The target is a bacterial RNA polymerase sigma factor, possibly just one domain of it: MEEFFRSIERQAFRIALFACNNREDALDLVQDSMCSFISKYSRKAESEWKPLFYKILQNKIRDLHRKRSVRSYWQVWTGGASDEDDTDPLERLEDKKGLNPEQETQNMQALEKLQDELKQLSLKQQQVFLLRAWEGLSISETAVAMGCSEGAIKSHYSRATERLKKKLGKYWP

The starting design is a 70-residue minibinder: MKEIIKELKELAKKEKAYILGMSEDDDVTVVILYAKDAKELKEFAKKYKASYLGFSDKNGILVILIFDNN

In silico complex, binder last:
């Protein structure tokens, strides 16, 4: 179980971060999903674990977005946080994995720009794109995670990729 | 497509670009990379008529390549 969580935690955190815009909330979301996964699916075959974990994460992301539309309590993460908050949750996770420090500290500005583009998609299209292209889930695995048909996954993914293609040249440096 | 992706992986290795994610299916292939310089990746995209999106920062560029398999 711990080896599985270590294998996915960086990607899961980045996917949650795309949805939350807040590192602390993204970390909490991933940790909550890990706890729920142990409770619900620890007896499932290991080959089923990744799509079932992302099913839990996707449900929590959807609940979070429903709550956001009712109230606006999310704050933009700022570097003006006190010295007590200078520990980056992503940096801490990377240390536990023993990842290359240079790769671990690559610039978040590029990821924020990608996030801004993905926000122009529906939540479902955004999350299908991330699960397919970023996490590398198959169409069938993504269907399990999203709780919809493989045909719907193909449609959402096609719409997401077409939207991104139309941005060709917009962000060309 | 398999040959194109194999060539892309060799180019990424040569350019010290990191492949962050990849998906392949019947209709479209998407590759997400991070590199200090994207000149060769952009030329690669032009060669294979792939869509290219770049998001730069002070350390490098996040690149998304979208290949139509048809």
């Amino acid at each position: 179980m711990e080896e599985f969580f270590r294998s996915i935690e960086r990607q899961a955190f980045r996917i949650a971060l795309f949805a939350c815009n807040n590192r602390e909330d993204a970390l909490d979301l991933v940790q909550d999903s890990m706890c729920s996964f142990i409770s619900k699916y620890s007896r499932k075959a290991e080959s089923e674990w990744k799509p079932l974990f992302y099913k839990i994460l996707q449900n929590k992301i959807r609940d979070l977005h429903r709550k956001r539309s009712v109230r606006s309590y999310w704050q933009v993460w700022t570097g003006g946080a006190s010295d007590e908050d200078d520990t980056d949750p992503l940096e801490r996770l990377e240390d536990k994995k023993g990842l290359n420090p240079e790769q671990e500290t690559q610039n978040m500005q590029a990821l924020e720009k990608l996030q801004d583009e993905l926000k122009q998609l529906s939540l479902k299209q955004q999350q299908v794109f991330l699960l397919r292209a970023w996490e590398g889930l198959s169409i069938s695995e993504t269907a399990v995670a999203m709780g919809c048909s493989e045909g719907a996954i193909k449609s959402h993914y096609s719409r997401a990729t077409e939207r991104l293609k139309k941005k060709l040249g917009k962000y060309w440096p | 497509m398999k040959e194109i992706i194999k060539e892309l992986k060799e180019l990424a290795k040569k350019e010290k670009a990191y492949i962050l994610g990849m998906s392949e299916d019947d209709d479209v292939t998407v590759v997400i990379l991070y590199a200090k310089d994207a000149k060769e990746l952009k030329e690669f995209a032009k060669k294979y008529k792939a869509s290219y999106l770049g998001f730069s920062d002070k350390n490098g560029i996040l690149v998304i390549l979208i290949f139509d398999n048809n």

The site is mostly helical. It includes a hydrophobic patch (Leu114, Phe129, Ala133, Trp134, Leu164, Leu168), charged residues such as Lys113, Glu117, Arg132 and Lys165, and Trp172 in a loop. The binder meets it mainly with four strands. Gln11, Arg14 and every residue numbered above 100 belong to the target, and all others named here belong to the binder.

Every structure, and every gain, loss or tie, is a computed estimate rather than a measurement. Each candidate is compared with the parent, meaning the best design so far.

Candidate 1 makes Leu20Gln and Phe55Tyr, and predicted binding is greatly improved. On strand 1, Leu20 only grazes Gln11 and Trp134, whereas glutamine hydrogen-bonds to the first and packs against the second. On strand 3, Tyr55 keeps the phenylalanine's contacts with Ala110, Lys113, Leu114 and Glu117, and its hydroxyl may suit that partly charged surface. Ile32 also gains Phe129 and Leu62 gains Trp134, while Tyr52 loses Trp172. Either edit could be responsible, and both carry forward.

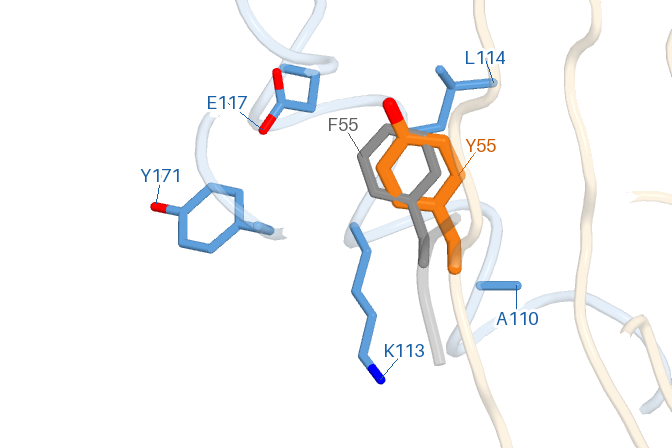
Phe55Tyr beside target Ala110, Lys113, Leu114 and Glu117, with the old side chain gray, the new one orange and target residues blue. Each close-up shows one of several predicted models, with close polar atoms joined by dashes; the text goes by what most predictions agree on, which may be fewer bonds.

Candidate 2 combines Gly21Ile, Tyr34Thr and Asp57Leu, and ranks far worse. It has no reliable pose, so only the parent's contacts offer clues. Gly21 lies near Ala133 and Trp134, where a branched side chain may not fit. Tyr34 brushes Gln106 and Asn107, and Asp57 rests against Gln109 and Ala110. The parent stays.

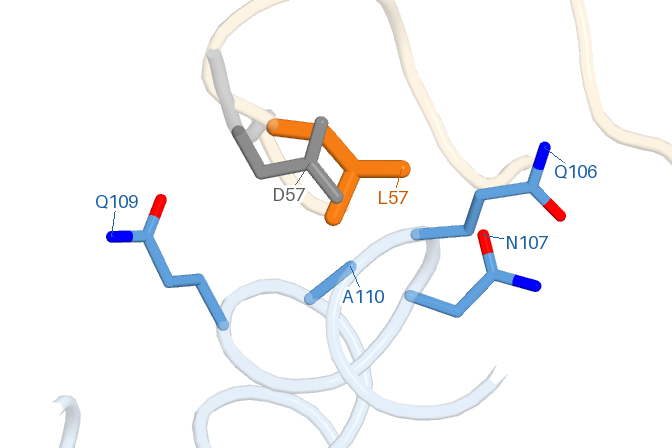
Asp57Leu laid onto the parent's pose, with target Gln106, Asn107, Gln109 and Ala110.

With Ser23Ile, Asp26Leu and Tyr34His, candidate 3 has sharply reduced predicted binding. Again the binder cannot be placed with confidence. In the parent, Ser23 packs against Arg132 and hydrogen-bonds to Tyr157, and isoleucine has no hydroxyl to offer there. That makes it a plausible culprit, since Asp26 has no steady target contact and Tyr34 only marginal ones. All three edits are dropped.

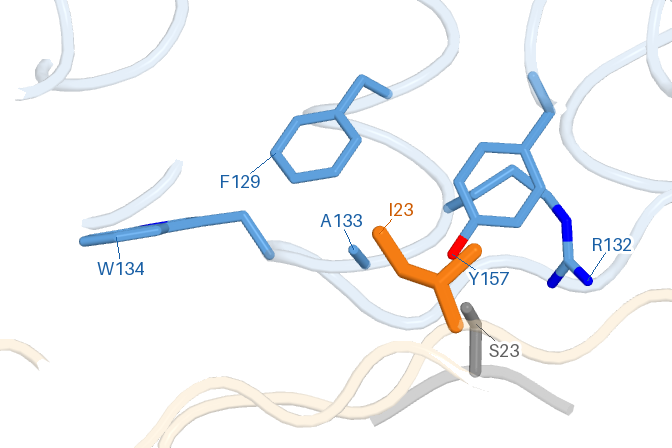
Ser23Ile overlaid on the parent's pose, among target Phe129, Arg132, Ala133 and Tyr157.

Candidate 4, Asp57Ala with Ile66Ala, ranks much worse and is discarded. The parent's Asp57 touches Gln109 and Ala110, and Ile66 on strand 4 lies against Leu164 and Lys165. Trimming both to a methyl group probably removes packing at two separate spots, though there is no dependable pose to confirm it.

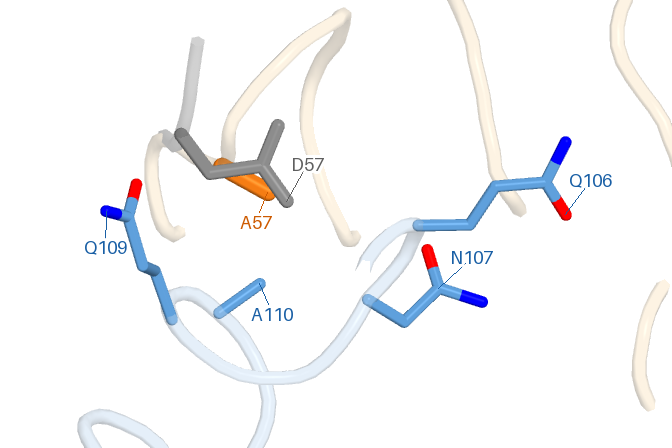
Asp57Ala placed on the parent's pose, near target Gln106, Gln109 and Ala110.

Candidate 5 brings Gln20Val and Ile64Met, and predicted binding is greatly reduced. Valine cannot reproduce the side-chain hydrogen bond from Gln20 to Gln11. Methionine stays hydrophobic but is longer and more flexible than Ile64, which sits against Leu114. The pose is too uncertain to show which matters, and the parent stands.

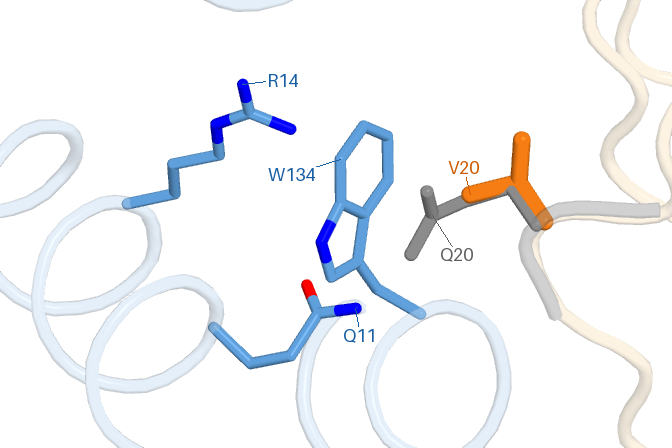
Gln20Val laid onto the parent's pose, with target Gln11, Arg14 and Trp134.

Ser23Pro and Asp57Glu make up candidate 6, which ranks far worse. Proline removes the hydroxyl near Tyr157, along with a backbone NH in strand 1. Glutamate keeps the charge beside Gln109 and Ala110 but reaches farther. No trustworthy pose emerges, so even this conservative swap cannot be cleared, and neither edit is kept.

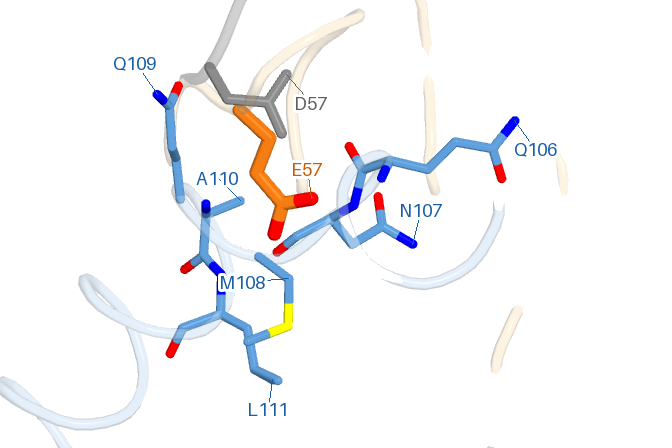
Asp57Glu overlaid on the parent's pose, beside target Gln106, Gln109 and Ala110.

Candidate 7 carries Lys42Glu, Leu53Gly and Ser56Pro, and predicted binding is improved. Lys42 on helix 2 has no steady partner, but Glu42 hydrogen-bonds to Trp172 and packs against it. Gly53 gives up the leucine's contact with Leu164 and only skims Leu168, Gly169 and Trp172. Pro56 keeps the backbone hydrogen bond to Lys113 and adds contact with Tyr171.

Ala38 and Tyr52 now reach Trp172 as well, and Tyr55 reaches Tyr171. Removing the leucine may make room for the target's aromatic tail, while proline may stiffen the strand. The three edits share the credit, and this becomes the parent.

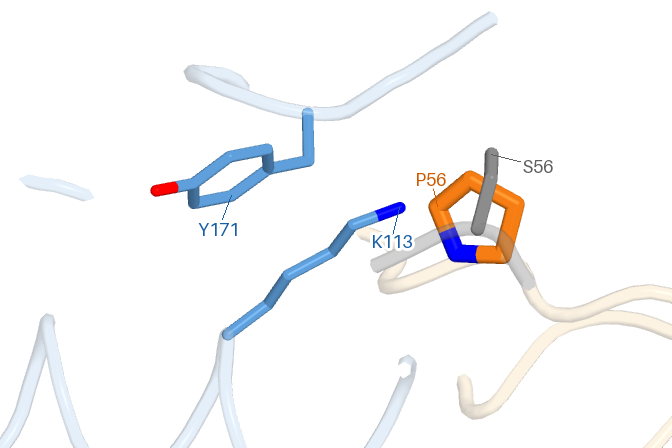
Ser56Pro with target Lys113 and Tyr171.

Candidate 8 applies Met22Asn, Tyr52Trp and Gly54Ala, and ranks worse. Asn22 preserves the backbone hydrogen bond with Ala133, and Trp52 lies against Lys170 instead of Trp172. Where Gly54 hardly meets the target, Ala54 forms backbone hydrogen bonds with Gly169 and Tyr171, and Tyr55 also engages Gly169. However, Ser23 loses its packing on Tyr157 and Ile32 loses Phe129. New bonds at the tail apparently do not make up for looser packing elsewhere, and the parent is retained.

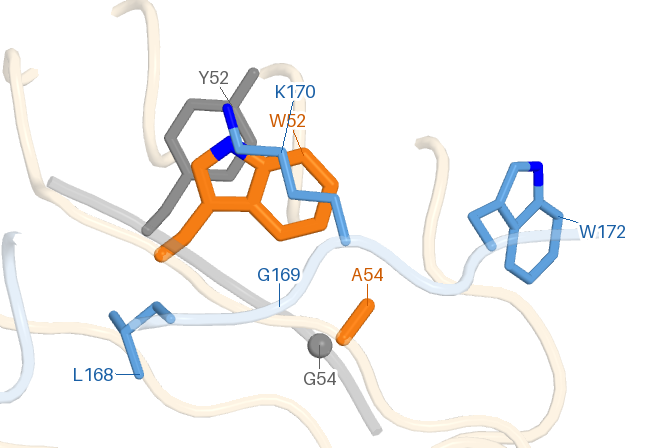
Tyr52Trp and Gly54Ala with target Leu168, Gly169, Lys170 and Trp172.

Candidate 9 pairs Ile61Val with Ile64Leu, both on strand 4, and ranks better. The shorter Val61 lets go of Pro173. Leu64 packs against Phe129 and Leu168, where isoleucine meets Leu114 and Leu164, and Leu62 picks up Ala110 and Leu114. Leucine branches farther from the backbone, which may fit this hydrophobic patch better, although the edit is not tested alone. The gain comes despite Val28 losing Tyr157 and Glu42 losing Trp172. Both edits join the parent.

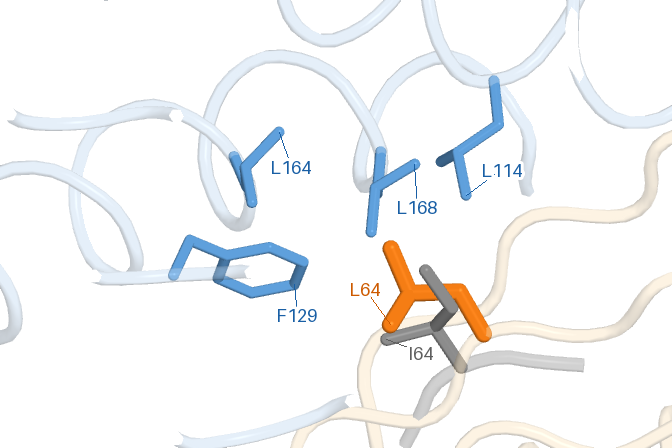
Ile64Leu among target Leu114, Phe129, Leu164 and Leu168.

For candidate 10, Asp25Gln with Tyr55Lys, predicted binding is strongly reduced. Asp25, in a loop, forms a salt bridge with Arg132 and packs against Tyr157. Glutamine keeps Tyr157 and adds Ile139, but offers Arg132 only a neutral hydrogen bond. Lys55 loses the ring's contacts with Leu114 and Glu117 and touches just Lys113, a like charge. The binder shifts, Ser23 leaves Arg132, and the Pro56 backbone bond to Lys113 breaks. Two anchors seem to weaken at once, and both edits are dropped.

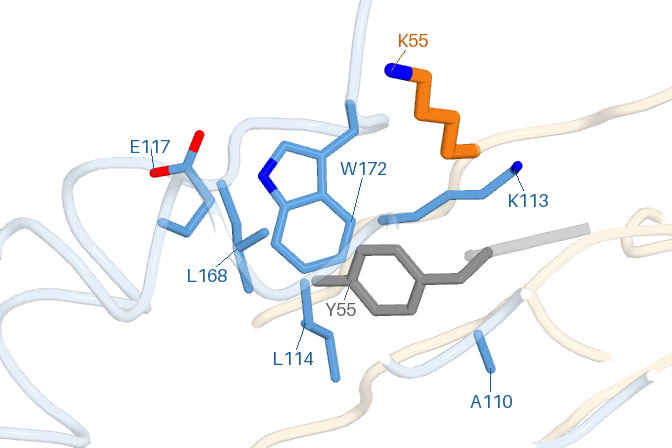
Tyr55Lys with target Ala110, Lys113, Leu114 and Glu117.

Candidate 11 has Asp25Ala and Tyr52Trp, and it ranks far worse. Alanine cannot form the salt bridge and scarcely reaches Arg132, which Ser23 also loses. Trp52 keeps the tyrosine's contact with Tyr171 and adds Trp172 and a backbone hydrogen bond with Gly169. Since that end gains contacts, the missing charge is the likelier cause. The parent is unchanged.

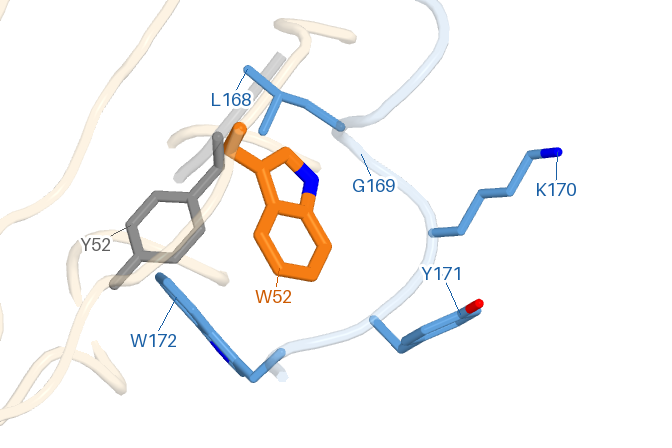
Tyr52Trp beside target Gly169, Tyr171 and Trp172.

Asp25Asn and Pro56Arg, in candidate 12, leave predicted binding greatly reduced. Asparagine is close to aspartate in shape but uncharged, and it holds neither Arg132 nor Tyr157. Arg56 retains the backbone bond to Lys113, packs against Pro173 and hydrogen-bonds to its backbone. Glu42 regains Trp172 and Val61 reaches Pro173, while Leu62 loses Trp134. Extra contacts at the tail again appear to be a poor trade for the salt bridge, so the parent stays.

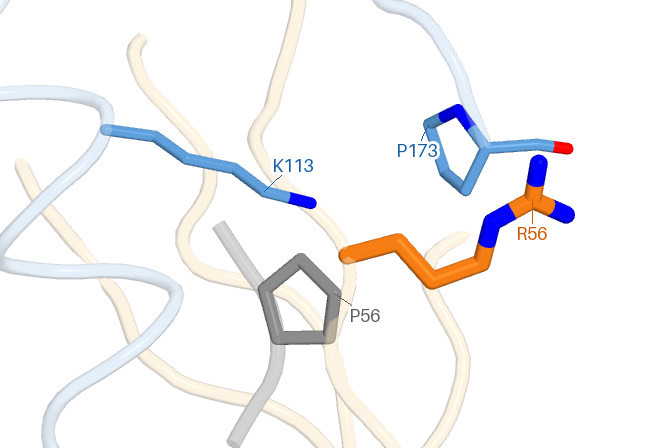
Pro56Arg with target Lys113 and Pro173.

Candidate 13 introduces Lys46Arg and Ala50Leu, and ranks worse. In the parent, Lys46 on helix 2 lies against Trp172, and Ala50 in a loop just brushes it. Neither larger replacement keeps a steady target contact. Losing Trp172 may explain the decline, even though Val28 recovers Tyr157. These edits are not kept.

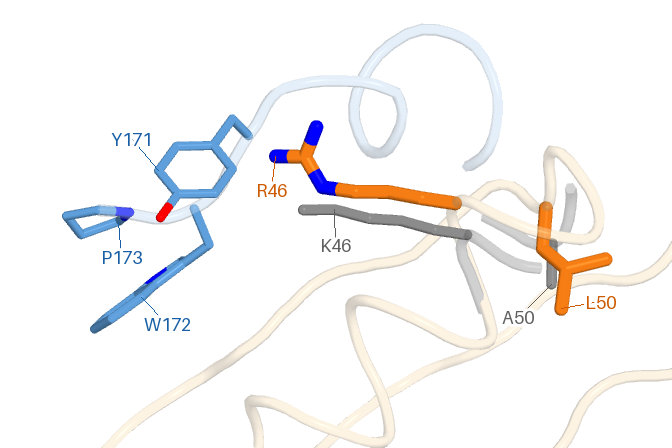
Lys46Arg and Ala50Leu near target Tyr171, Trp172 and Pro173.

Candidate 14 combines Gln20Leu, Tyr52Ile and Gly54Glu, and predicted binding is heavily reduced. In this parent Gln20 hydrogen-bonds to Arg14, and going back to leucine exchanges that for packing on Trp134. Ile52 keeps Tyr171 and adds a backbone bond with Gly169, while Glu54 loses the glycine's faint contact with Tyr171 and finds no partner. The result is consistent with a polar residue helping at position 20, but either strand 3 edit could also be costly. The parent stands.

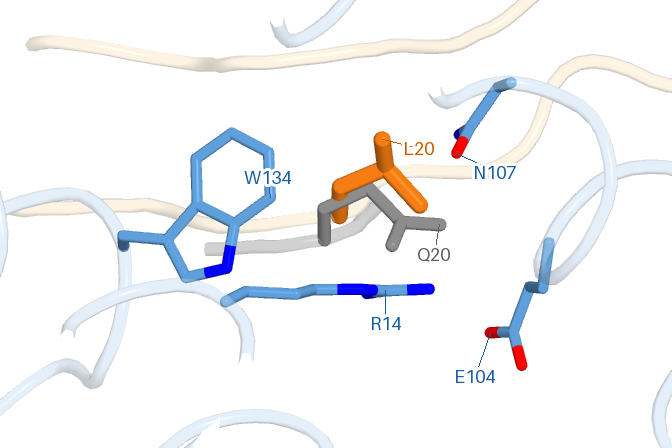
Gln20Leu with target Arg14, Asn107 and Trp134.

Candidate 15, Asp25Arg plus Asp57Leu, ranks much worse. Arg25 brings a positive charge toward Arg132 and makes no steady contact, although neighboring Asp26 takes over the salt bridge. Leu57 adds Gln109 and Lys113 to the aspartate's contacts with Gln106 and Ala110. Meanwhile Tyr55 trades Leu114 for Leu168, Pro56 loses its bond to Lys113, and Leu62 loses Trp134. The substitute bridge is not enough, perhaps because the central packing is disturbed, and neither edit carries forward.

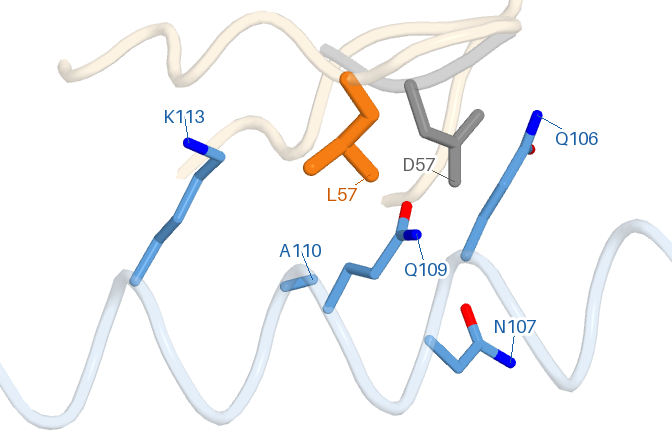
Asp57Leu beside target Gln106, Gln109, Ala110 and Lys113.

Candidate 16 makes Tyr52Met and Tyr55Phe, and predicted binding is reduced. Tyr52 packs against Tyr171, whereas methionine only grazes Leu168, Tyr171 and Trp172. Phe55 keeps Lys113, Leu114 and Glu117 and adds Ala110. The contacts point toward the lost ring at 52, but a role for the hydroxyl at 55 cannot be excluded. The parent is kept.

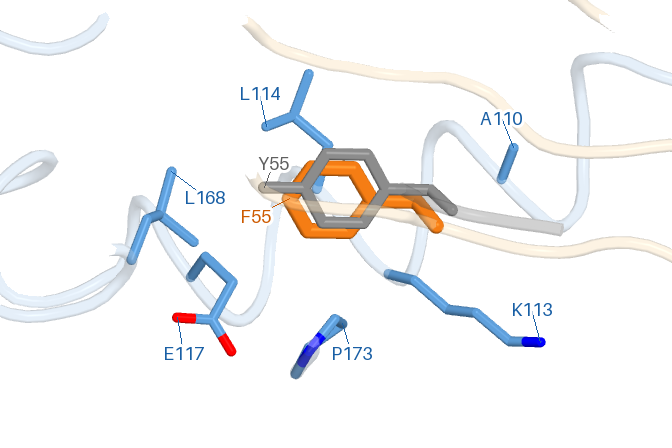
Tyr55Phe with target Ala110, Lys113, Leu114 and Glu117.

The best design overall is candidate 9: MKEIIKELKELAKKEKAYIQGMSEDDDVTVVILYAKDAKELEEFAKKYKASYGGYPDKNGVLVLLIFDNN

It carries Leu20Gln, Lys42Glu, Leu53Gly, Phe55Tyr, Ser56Pro, Ile61Val and Ile64Leu. It ranks far better than the start, and its interface is predicted with confidence.

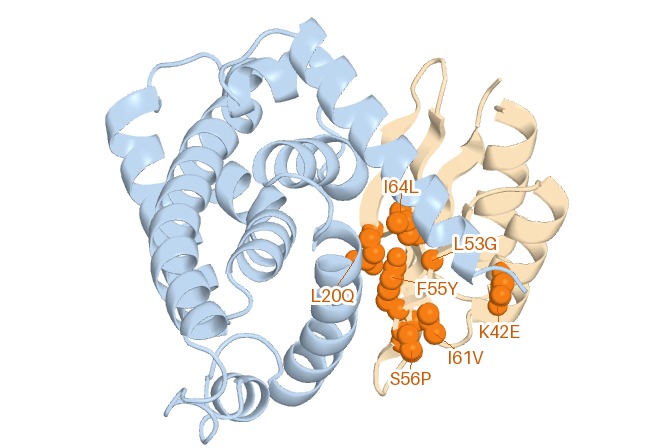
The final complex, with the target pale blue, the binder pale orange and side chains that differ from the start as orange spheres.

With the caveat that no edit is tested alone, the predictions favor a hydrophobic center with polar anchors around it. Aliphatic side chains at Val30, Ile32, Leu62, Leu64 and Ile66 cover the patch formed by Leu114, Phe129, Ala133, Trp134 and Leu168. Position 55 wants an aromatic ring across Lys113, Leu114 and Glu117. At the target's tail, the favored arrangement is Tyr52 against Tyr171 and Lys46 against Trp172, with glycines at 53 and 54 followed by Pro56.

Among the polar anchors, the best supported is Asp25 facing Arg132, since every candidate that replaces it ranks far worse. The predictions also favor a small hydrogen-bonding Ser23 by Tyr157, Gln20 toward Gln11 or Arg14, and Asp57 by Gln106 and Ala110. Backbone bonds from Met22 to Ala133 and from Pro56 to Lys113, plus the salt bridge from Asp68 to Lys165, complete the interface.

The things to avoid are neutralizing or reversing the charge at 25, putting lysine at 55, and replacing the polar residues at 20, 23 or 57 with hydrophobic ones. Extra hydrogen bonds to the target's tail are not favored when they come at the expense of Arg132 or the central packing.